# Nanobody interface with an RCK N-terminal domain-containing protein

The starting design was a 119-residue nanobody (VHH) against an RCK N-terminal domain-containing protein from a marine sediment metagenome. All structures and effects on binding were computed rather than measured. Numbering runs sequentially along each chain, not by an antibody scheme.

Target sequence, possibly a single domain: MKQFIVLGLGRFGSAVATTLIELGHEVMGVDNDEEIVDALKDKITQAVQADITEERVLTELGVKNFDAAIVSIATDLETSILVAMMLKEMGLKYIIAKAQNNFPQRWYNGIGLNRANQPKTRSYIS

Starting nanobody: QVQLVESGGGLVQAGGSLRLSCGASGTLTSNTLLGWYRQASGKQRELVASILQRGNPNYADSVKGRFTISRDNAKNTVYLQMNSLKPEDTAVYYCKAINFSRRGTYDYWGQGTQVTVSS

Co-folded model of the target and the binder:
Amino acid sequence: MKQFIVLGLGRFGSAVATTLIELGHEVMGVDNDEEIVDALKDKITQAVQADITEERVLTELGVKNFDAAIVSIATDLETSILVAMMLKEMGLKYIIAKAQNNFPQRWYNGIGLNRANQPKTRSYIS
Amino acid sequence: QVQLVESGGGLVQAGGSLRLSCGASGTLTSNTLLGWYRQASGKQRELVASILQRGNPNYADSVKGRFTISRDNAKNTVYLQMNSLKPEDTAVYYCKAINFSRRGTYDYWGQGTQVTVSS
């Protein structure tokens, strides 16, 4: 059993969060959208409404104590990179960020991020 | 608005135990983080432990394995069980509530309770 934090609970993030629950892990999901959080609060260990681009939110939620983070900000690569870099600076060892198709893998590797499986969803970071 | 009242501080010998309580009043939600911070004389206030409504406790490295945070949502109360106390645990302990929302993050602090650990 491991503890995961999923930052962004859009279609991809929610699917990851619920799948990790089905696999017997603990999952905290964070999204700014109240309706999304309400839909998931009884399906995952903890759902929190907050602005994940605010560094203080990440610090106060104790993200460094999770085994891994999934950064799933669907439409804004720059925000995804910012959040991933903040997580790395906080000492989190495993950060998985959704990549844009046209973003080179070496950029993710240069900042310590891994792509997820690309064939099905255009890009994943692990 | 959230108001916080701490209790349970005091003087204890090294190796001893104390249990702090923090009663919260006002509007608390599943989105409210409750926790304990401490400030030793001449130092900055630091996180000790925090917990959300459904769990997920977060601990400072210096207290892992010795301190346990718990939350009674029916009583709006957060507890800090402090075991194996050391002189370096001497500080004023503050209860804190953080309300996360899309409009921002709002803090509320208690008045603090003194914990003194003698060697």
């Amino acid at each position: 059993m491991k503890q995961f934090i999923v930052l962004g609970l859009g279609r991809f993030g929610s699917a990851v969060a619920t799948t990790l629950i089905e696999l017997g892990h603990e999952v905290m999901g964070v999204d700014n959208d109240e309706e999304i959080v309400d839909a998931l609060k009884d399906k995952i260990t903890q759902a929190v409404q907050a602005d994940i681009t605010e560094e203080r939110v990440l610090t106060e939620l104790g993200v460094k104590n999770f085994d891994a983070a999934i950064v799933s900000i669907a439409t804004d690569l720059e925000t995804s990179i910012l959040v991933a870099m903040m997580l790395k600076e906080m000492g989190l060892k495993y950060i998985i960020a959704k990549a844009q198709n046209n973003f080179p893998q070496r950029w993710y590797n240069g900042i310590g991020l891994n792509r997820a499986n690309q064939p099905k969803t255009r890009s994943y970071i692990s | 608005q959230v108001q916080l009242v701490e209790s349970g501080g005091g003087l204890v010998q090294a190796g001893g135990s104390l249990r702090l309580s923090c009663g919260a009043s006002g509007t608390l939600t599943s989105n409210t983080l409750l926790g304990w911070y401490r400030q030793a004389s001449g130092k900055q206030r630091e996180l000790v432990a925090s917990i959300l409504q459904r769990g997920n406790p977060n601990y400072a490295d210096s207290v892992k394995g010795r301190f346990t945070i718990s939350r009674d949502n029916a009583k709006n109360t957060v507890y800090l069980q402090m075991n194996s106390l050391k002189p370096e645990d001497t500080a004023v302990y503050y209860c804190k509530a953080i309300n996360f929302s899309r409009r921002g993050t709002y803090d509320y602090w208690g008045q603090g309770t003194q914990v003194t650990v003698s060697s």

In CDR1, Asn31 hydrogen-bonded to the backbone of target Gln49. In CDR2, Leu52 and Asn56 lay on target Met28, Arg54 formed a salt bridge with target Asp42, and Asn58 hydrogen-bonded to target Asn65. CDR3 set Phe100 against target Ala50, Val57, Glu60 and Leu61, while its Lys96 and Asp107 paired with target Glu60 and Arg56, respectively. Binder Leu33, Tyr37 and Ile98 also met that glutamate.

Each design edited the baseline, meaning the best nanobody so far.

## CDR2 and the flank of CDR3

Asn58 to Gln with Asp107 to Glu decreased predicted affinity. Both edits lengthened a side chain by one carbon. Glu107 kept the salt bridge to target Arg56 and added packing there, but Gln58 lost the hydrogen bond to target Asn65 and only grazed its surroundings, which seemed the likelier cost. The baseline stayed.

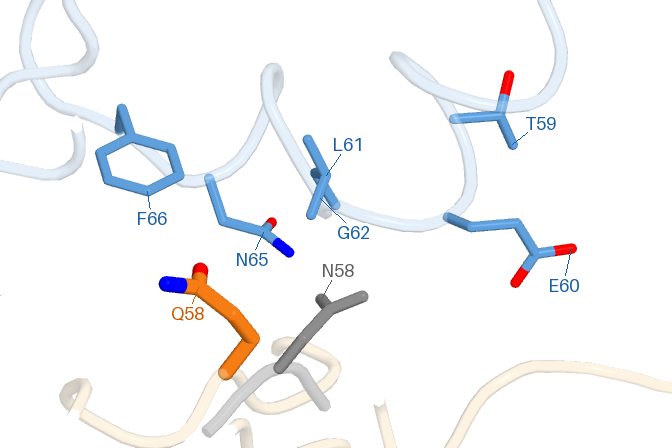
Asn58 to Gln near target Gly62, Asn65 and Phe66, with the old side chain gray, the new one orange and target residues blue. These views use one predicted model apiece and draw its polar contacts as dashes; the discussion ignores those that don't recur across predictions.

Arg54 to Lys, Asn56 to Leu and Thr105 to Val together increased predicted affinity. Lys54 preserved the salt bridge to target Asp42 and the hydrogen bond to the backbone of target Lys41. Leu56 spread beyond target Met28 onto Glu26 and Thr45, Val105 settled against target Arg56, and binder Phe100 picked up target Val48. Swapping polar groups for hydrocarbon plausibly improved packing, though no edit was isolated. All three entered the baseline.

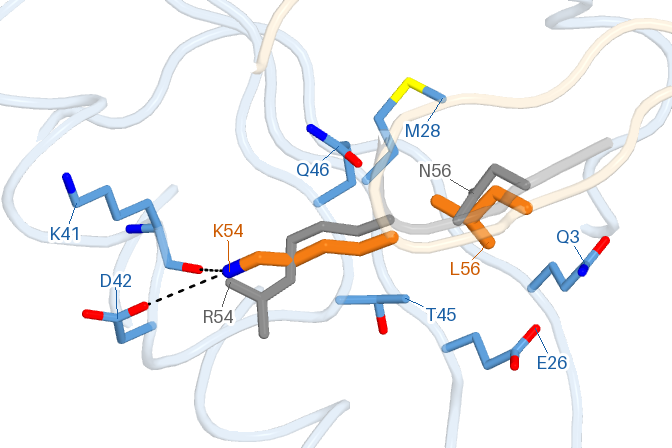
Arg54 to Lys and Asn56 to Leu beside target Glu26, Met28, Lys41, Asp42 and Thr45.

## CDR1 and CDR3 around target Val48 to Ala50

With Phe100 to Val and Asp107 to His, the nanobody was predicted to bind much worse. No reliable pose emerged, leaving only the old contacts to interpret. Valine probably could not span the largely hydrophobic patch under the phenyl ring, and histidine lacked the negative charge that had paired with target Arg56. Neither edit was kept.

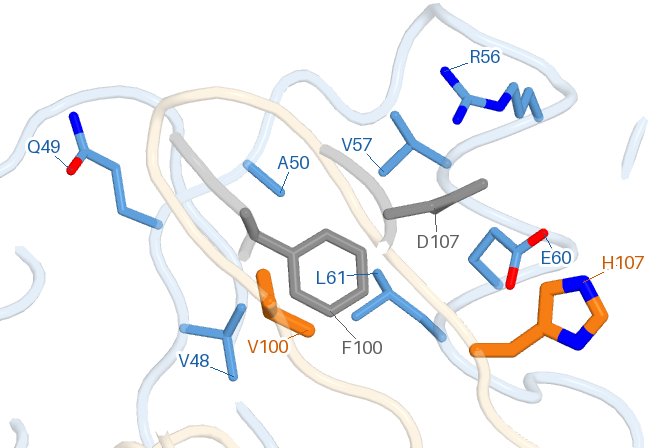
Phe100 to Val and Asp107 to His, with target Val48, Arg56, Val57, Glu60 and Leu61.

Asn31 to Asp, Leu56 to Glu and Ser101 to Glu lowered predicted affinity sharply. The model could not place this nanobody with confidence, and it was dropped. Every edit added negative charge. Glu56 looked especially unsuitable, since the leucine had rested on target Met28 and the acidic Glu26.

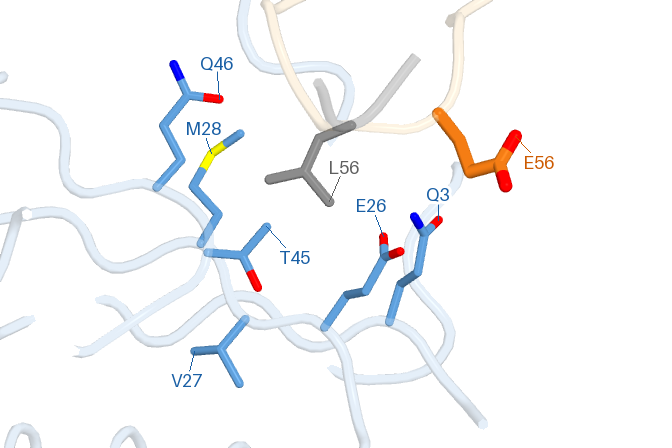
Leu56 to Glu beside target Glu26, Met28 and Thr45.

The design with Asn31 to Gly, Phe100 to Met and Ser101 to Ile was predicted to bind far worse. Its pose was also uncertain. Glycine removed a side chain that had lain on target Val48, and flexible methionine may have been a poor substitute for a flat, rigid ring. The baseline was unchanged.

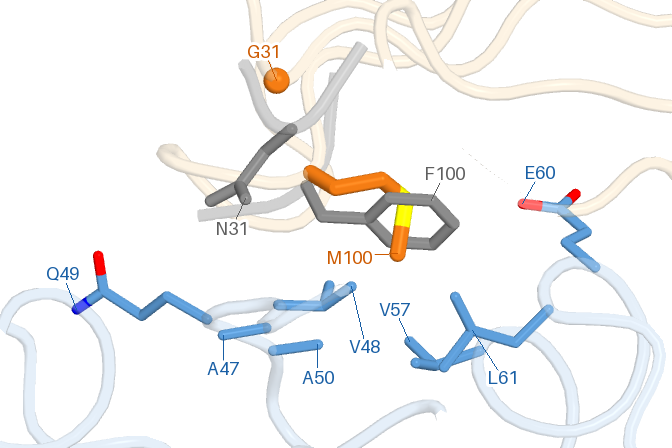
Phe100 to Met and Asn31 to Gly, with target Val48, Gln49, Ala50 and Leu61.

Gln53 to Ser with Arg102 to Pro left predicted affinity about level. Both original residues had only skimmed the target. Ser53 made a backbone hydrogen bond to target Gln46, and Pro102 leaned on target Gln49. These contacts brought no net benefit, and the pair was not adopted.

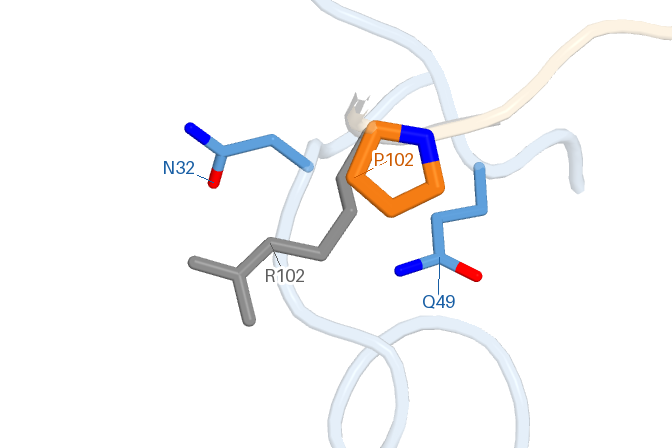
Arg102 to Pro near target Asn32 and Gln49.

## CDR2 on target Met28 and Gln46, and the CDR3 tip

Predicted affinity fell steeply with Leu52 to Ile, Gln53 to Val and Asn58 to Met. Ile52 kept target Gln46 but lost Met28, as did binder Leu56. Val53 had no stable contact, and Met58 traded the hydrogen bond to target Asn65 for packing on Phe66. Side chains branching close to the backbone at 52 and 53 may have shifted CDR2 off the methionine. The edits were discarded.

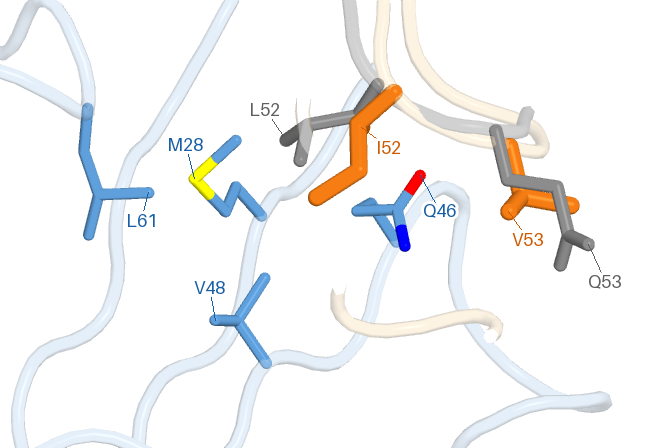
Leu52 to Ile and Gln53 to Val beside target Met28 and Gln46.

Ser30 to Asn, Leu52 to Phe and Phe100 to Ile produced a large decrease in predicted affinity. Asn30 retained the backbone hydrogen bond to target Gln46, and Phe52 extended onto target Leu61. Ile100, however, gave up target Val48, Ala50 and Val57, while binder Leu33 and Tyr37 let go of target Glu60. The shrunken footprint at 100 was the likeliest cause, and the baseline remained.

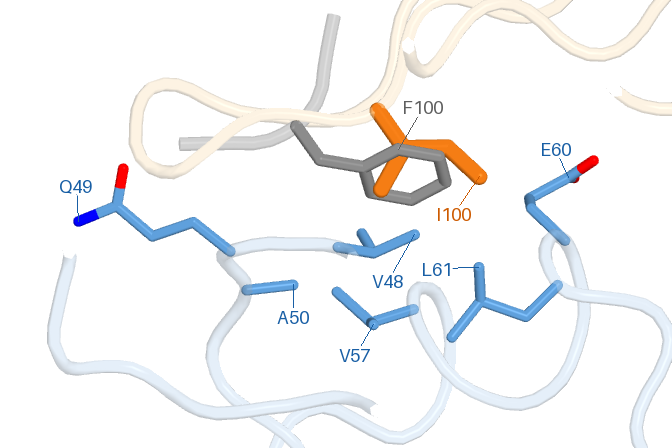
Phe100 to Ile among target Val48, Ala50, Val57, Glu60 and Leu61.

Combining Leu52 to Ile, Lys54 to Arg and Phe100 to Gly gave much worse predicted binding. No dependable pose was found, and nothing carried forward. Arg54 had bridged to target Asp42 in the starting design, so suspicion fell on the other edits, particularly the removal of the entire side chain at 100.

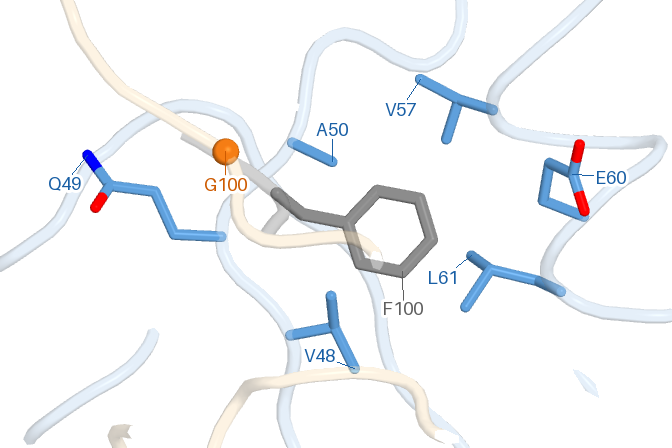
Phe100 to Gly, laid onto the earlier design's pose, with target Val48, Ala50, Val57 and Leu61.

Gln53 to Ser, this time with Ser101 to Arg, was predicted to bind better. Ser53 again formed its backbone hydrogen bond to target Gln46. Like the serine it replaced, Arg101 only brushed target Gln49 and Ala50, but it also approached Asp51. Since Ser53 had brought no gain alongside Pro102, attraction between the arginine and that aspartate may have helped, although no salt bridge appeared. Both edits joined the baseline.

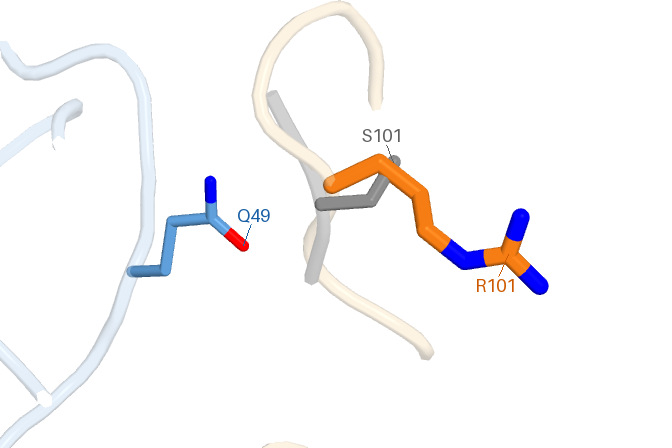
Ser101 to Arg near target Gln49.

## The target's Glu60 helix and neighboring strands

Ser50 to Arg, Lys96 to Asn and Ile98 to Tyr reduced predicted affinity greatly. The nanobody had no trustworthy pose and was set aside. All three original residues had faced target Glu60. Asn96 could not supply the lysine's salt bridge, and the bulkier Arg50 and Tyr98 may have crowded the helix.

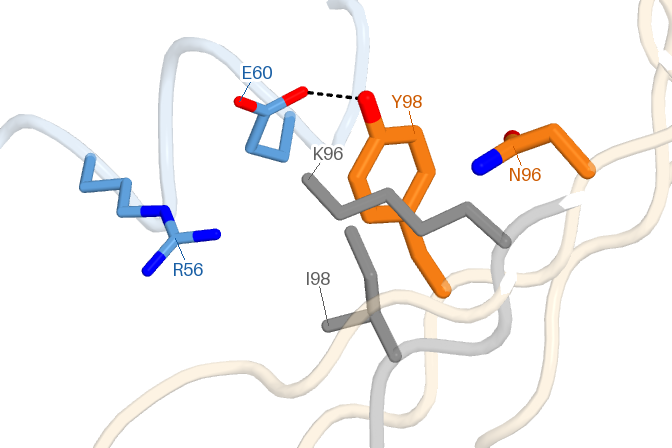
Ile98 to Tyr and Lys96 to Asn beside target Arg56 and Glu60.

The nanobody carrying Leu52 to Tyr, Ser53 to Asn and Arg101 to Leu was predicted to bind far worse. Tyr52 held target Met28 and Gln46 but lost Val48, perhaps because its hydroxyl fitted poorly there. Asn53 lacked the backbone hydrogen bond to target Gln46, and Leu101 made no lasting contact. Binder Asn31 also stopped packing on target Gln49. The baseline stood.

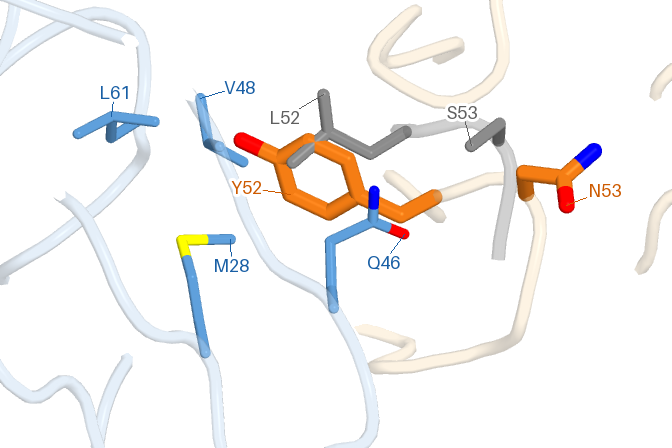
Leu52 to Tyr and Ser53 to Asn, with target Met28, Gln46, Val48 and Leu61.

Ser30 to Ile, Ser50 to Ala and Arg101 to Gly decreased predicted affinity. Ile30 made a backbone hydrogen bond to target Gln46, Ala50 lost the serine's faint touch on target Glu60, and Gly101 stayed near target Asp51 without a charge to offer. Indirect losses may have mattered as well: binder Asn31 detached from target Gln49, and binder Leu52 from target Val48. These edits were not retained.

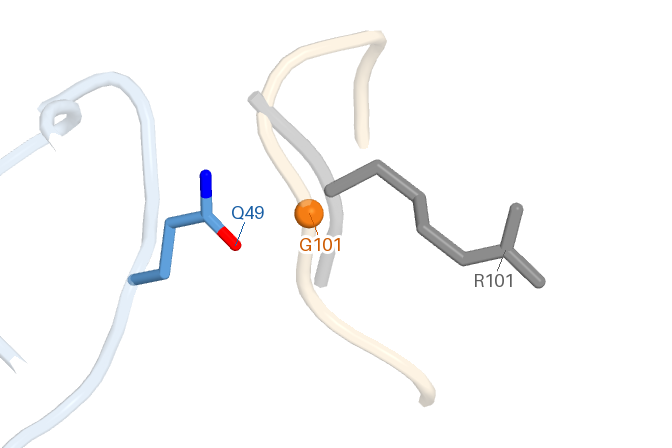
Arg101 to Gly near target Gln49.

A large drop in predicted affinity followed Asn31 to Arg, Leu56 to Ala and Phe100 to Val. With the pose unresolved, the explanation rested on what was removed. Asn31 had hydrogen-bonded to the backbone of target Gln49, while the other two edits cut back broadly packed hydrophobic side chains. The baseline was kept.

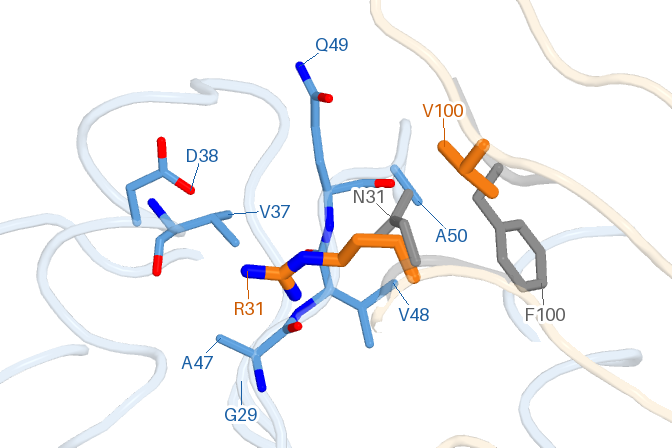
Phe100 to Val and Asn31 to Arg, laid onto the earlier design's pose, near target Val48, Gln49 and Ala50.

Ile98 to Glu with Asp107 to Val made predicted binding much worse. Glu98 still touched target Glu60 but now put like charges together, and Val107 could not form the salt bridge to target Arg56. Binder Tyr37 also lost its hydrogen bond to target Glu60. Both edits appeared to spoil the charge match with the helix, and neither was taken forward.

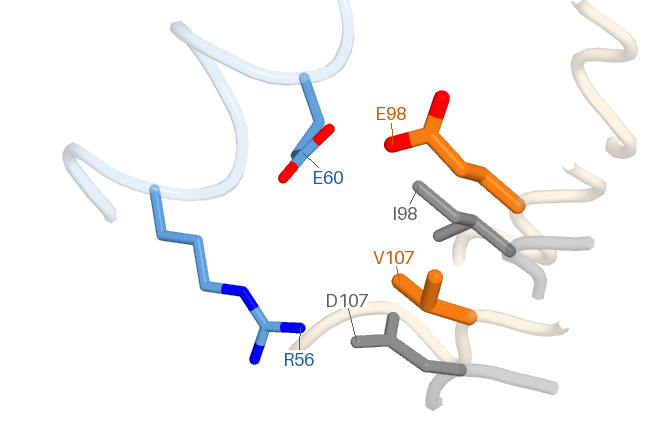
Ile98 to Glu and Asp107 to Val beside target Arg56 and Glu60.

Leu52 to Trp, Pro57 to Lys and Asn58 to Leu raised predicted affinity. Trp52 kept target Met28, Gln46 and Val48 while adding Leu61. Lys57 made a backbone hydrogen bond to target Gln3, where proline had no steady contact. Leu58 exchanged the asparagine's hydrogen bond for packing on target Gly62, Asn65 and Phe66, and binder Leu56 also reached that phenylalanine. The wider hydrophobic contact apparently outweighed the departure of binder Leu33 and Tyr37 from target Glu60. This became the baseline.

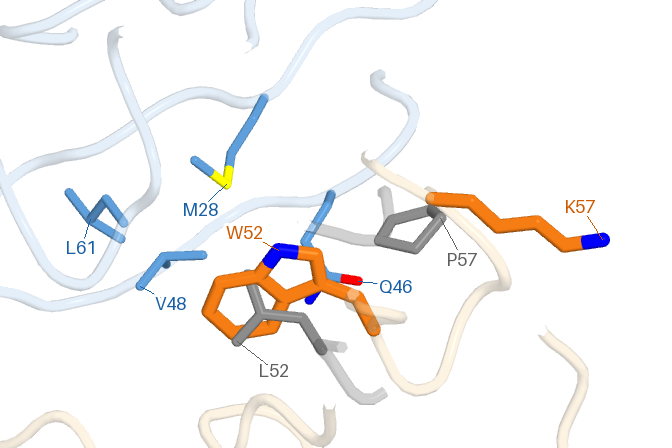
Leu52 to Trp and Pro57 to Lys, with target Met28, Gln46, Val48 and Leu61.

## The resulting complex

That design was the best overall, with a confidently modelled interface and far better predicted binding than the start. It carried the new residues Trp52, Ser53, Lys54, Leu56, Lys57, Leu58, Arg101 and Val105.

Final nanobody: QVQLVESGGGLVQAGGSLRLSCGASGTLTSNTLLGWYRQASGKQRELVASIWSKGLKLYADSVKGRFTISRDNAKNTVYLQMNSLKPEDTAVYYCKAINFRRRGVYDYWGQGTQVTVSS

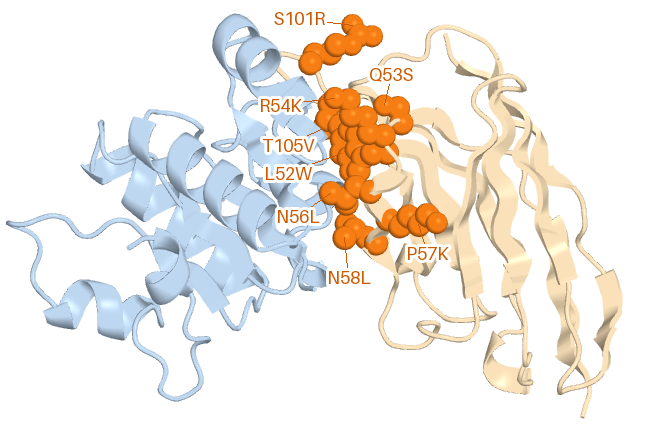
The final complex, with the target pale blue, the binder pale orange and side chains differing from the start as orange spheres.

## What the target wants

Because edits came in groups, preferences at single positions remained inferences. The predictions favored broad hydrophobic coverage of target Met28, Val48, Val57, Leu61 and Phe66, supplied by binder Phe100, Trp52, Leu56 and Leu58, with Val105 alongside. Every design replacing Phe100 had much lower predicted affinity. Bulk alone was no guarantee at 52, where designs with Phe or Tyr also fared poorly.

Around this core, the predictions favored matched charges: binder Lys54 with target Asp42, binder Lys96 with target Glu60, binder Asp107 with target Arg56 and, tentatively, binder Arg101 near target Asp51. They also favored keeping binder Asn31 on the backbone of target Gln49 and a nonpolar Ile98 against target Glu60. They disfavored shrinking the side chains at binder positions 56 and 100, placing acids at 56 or 98, and removing the charges at 96 or 107.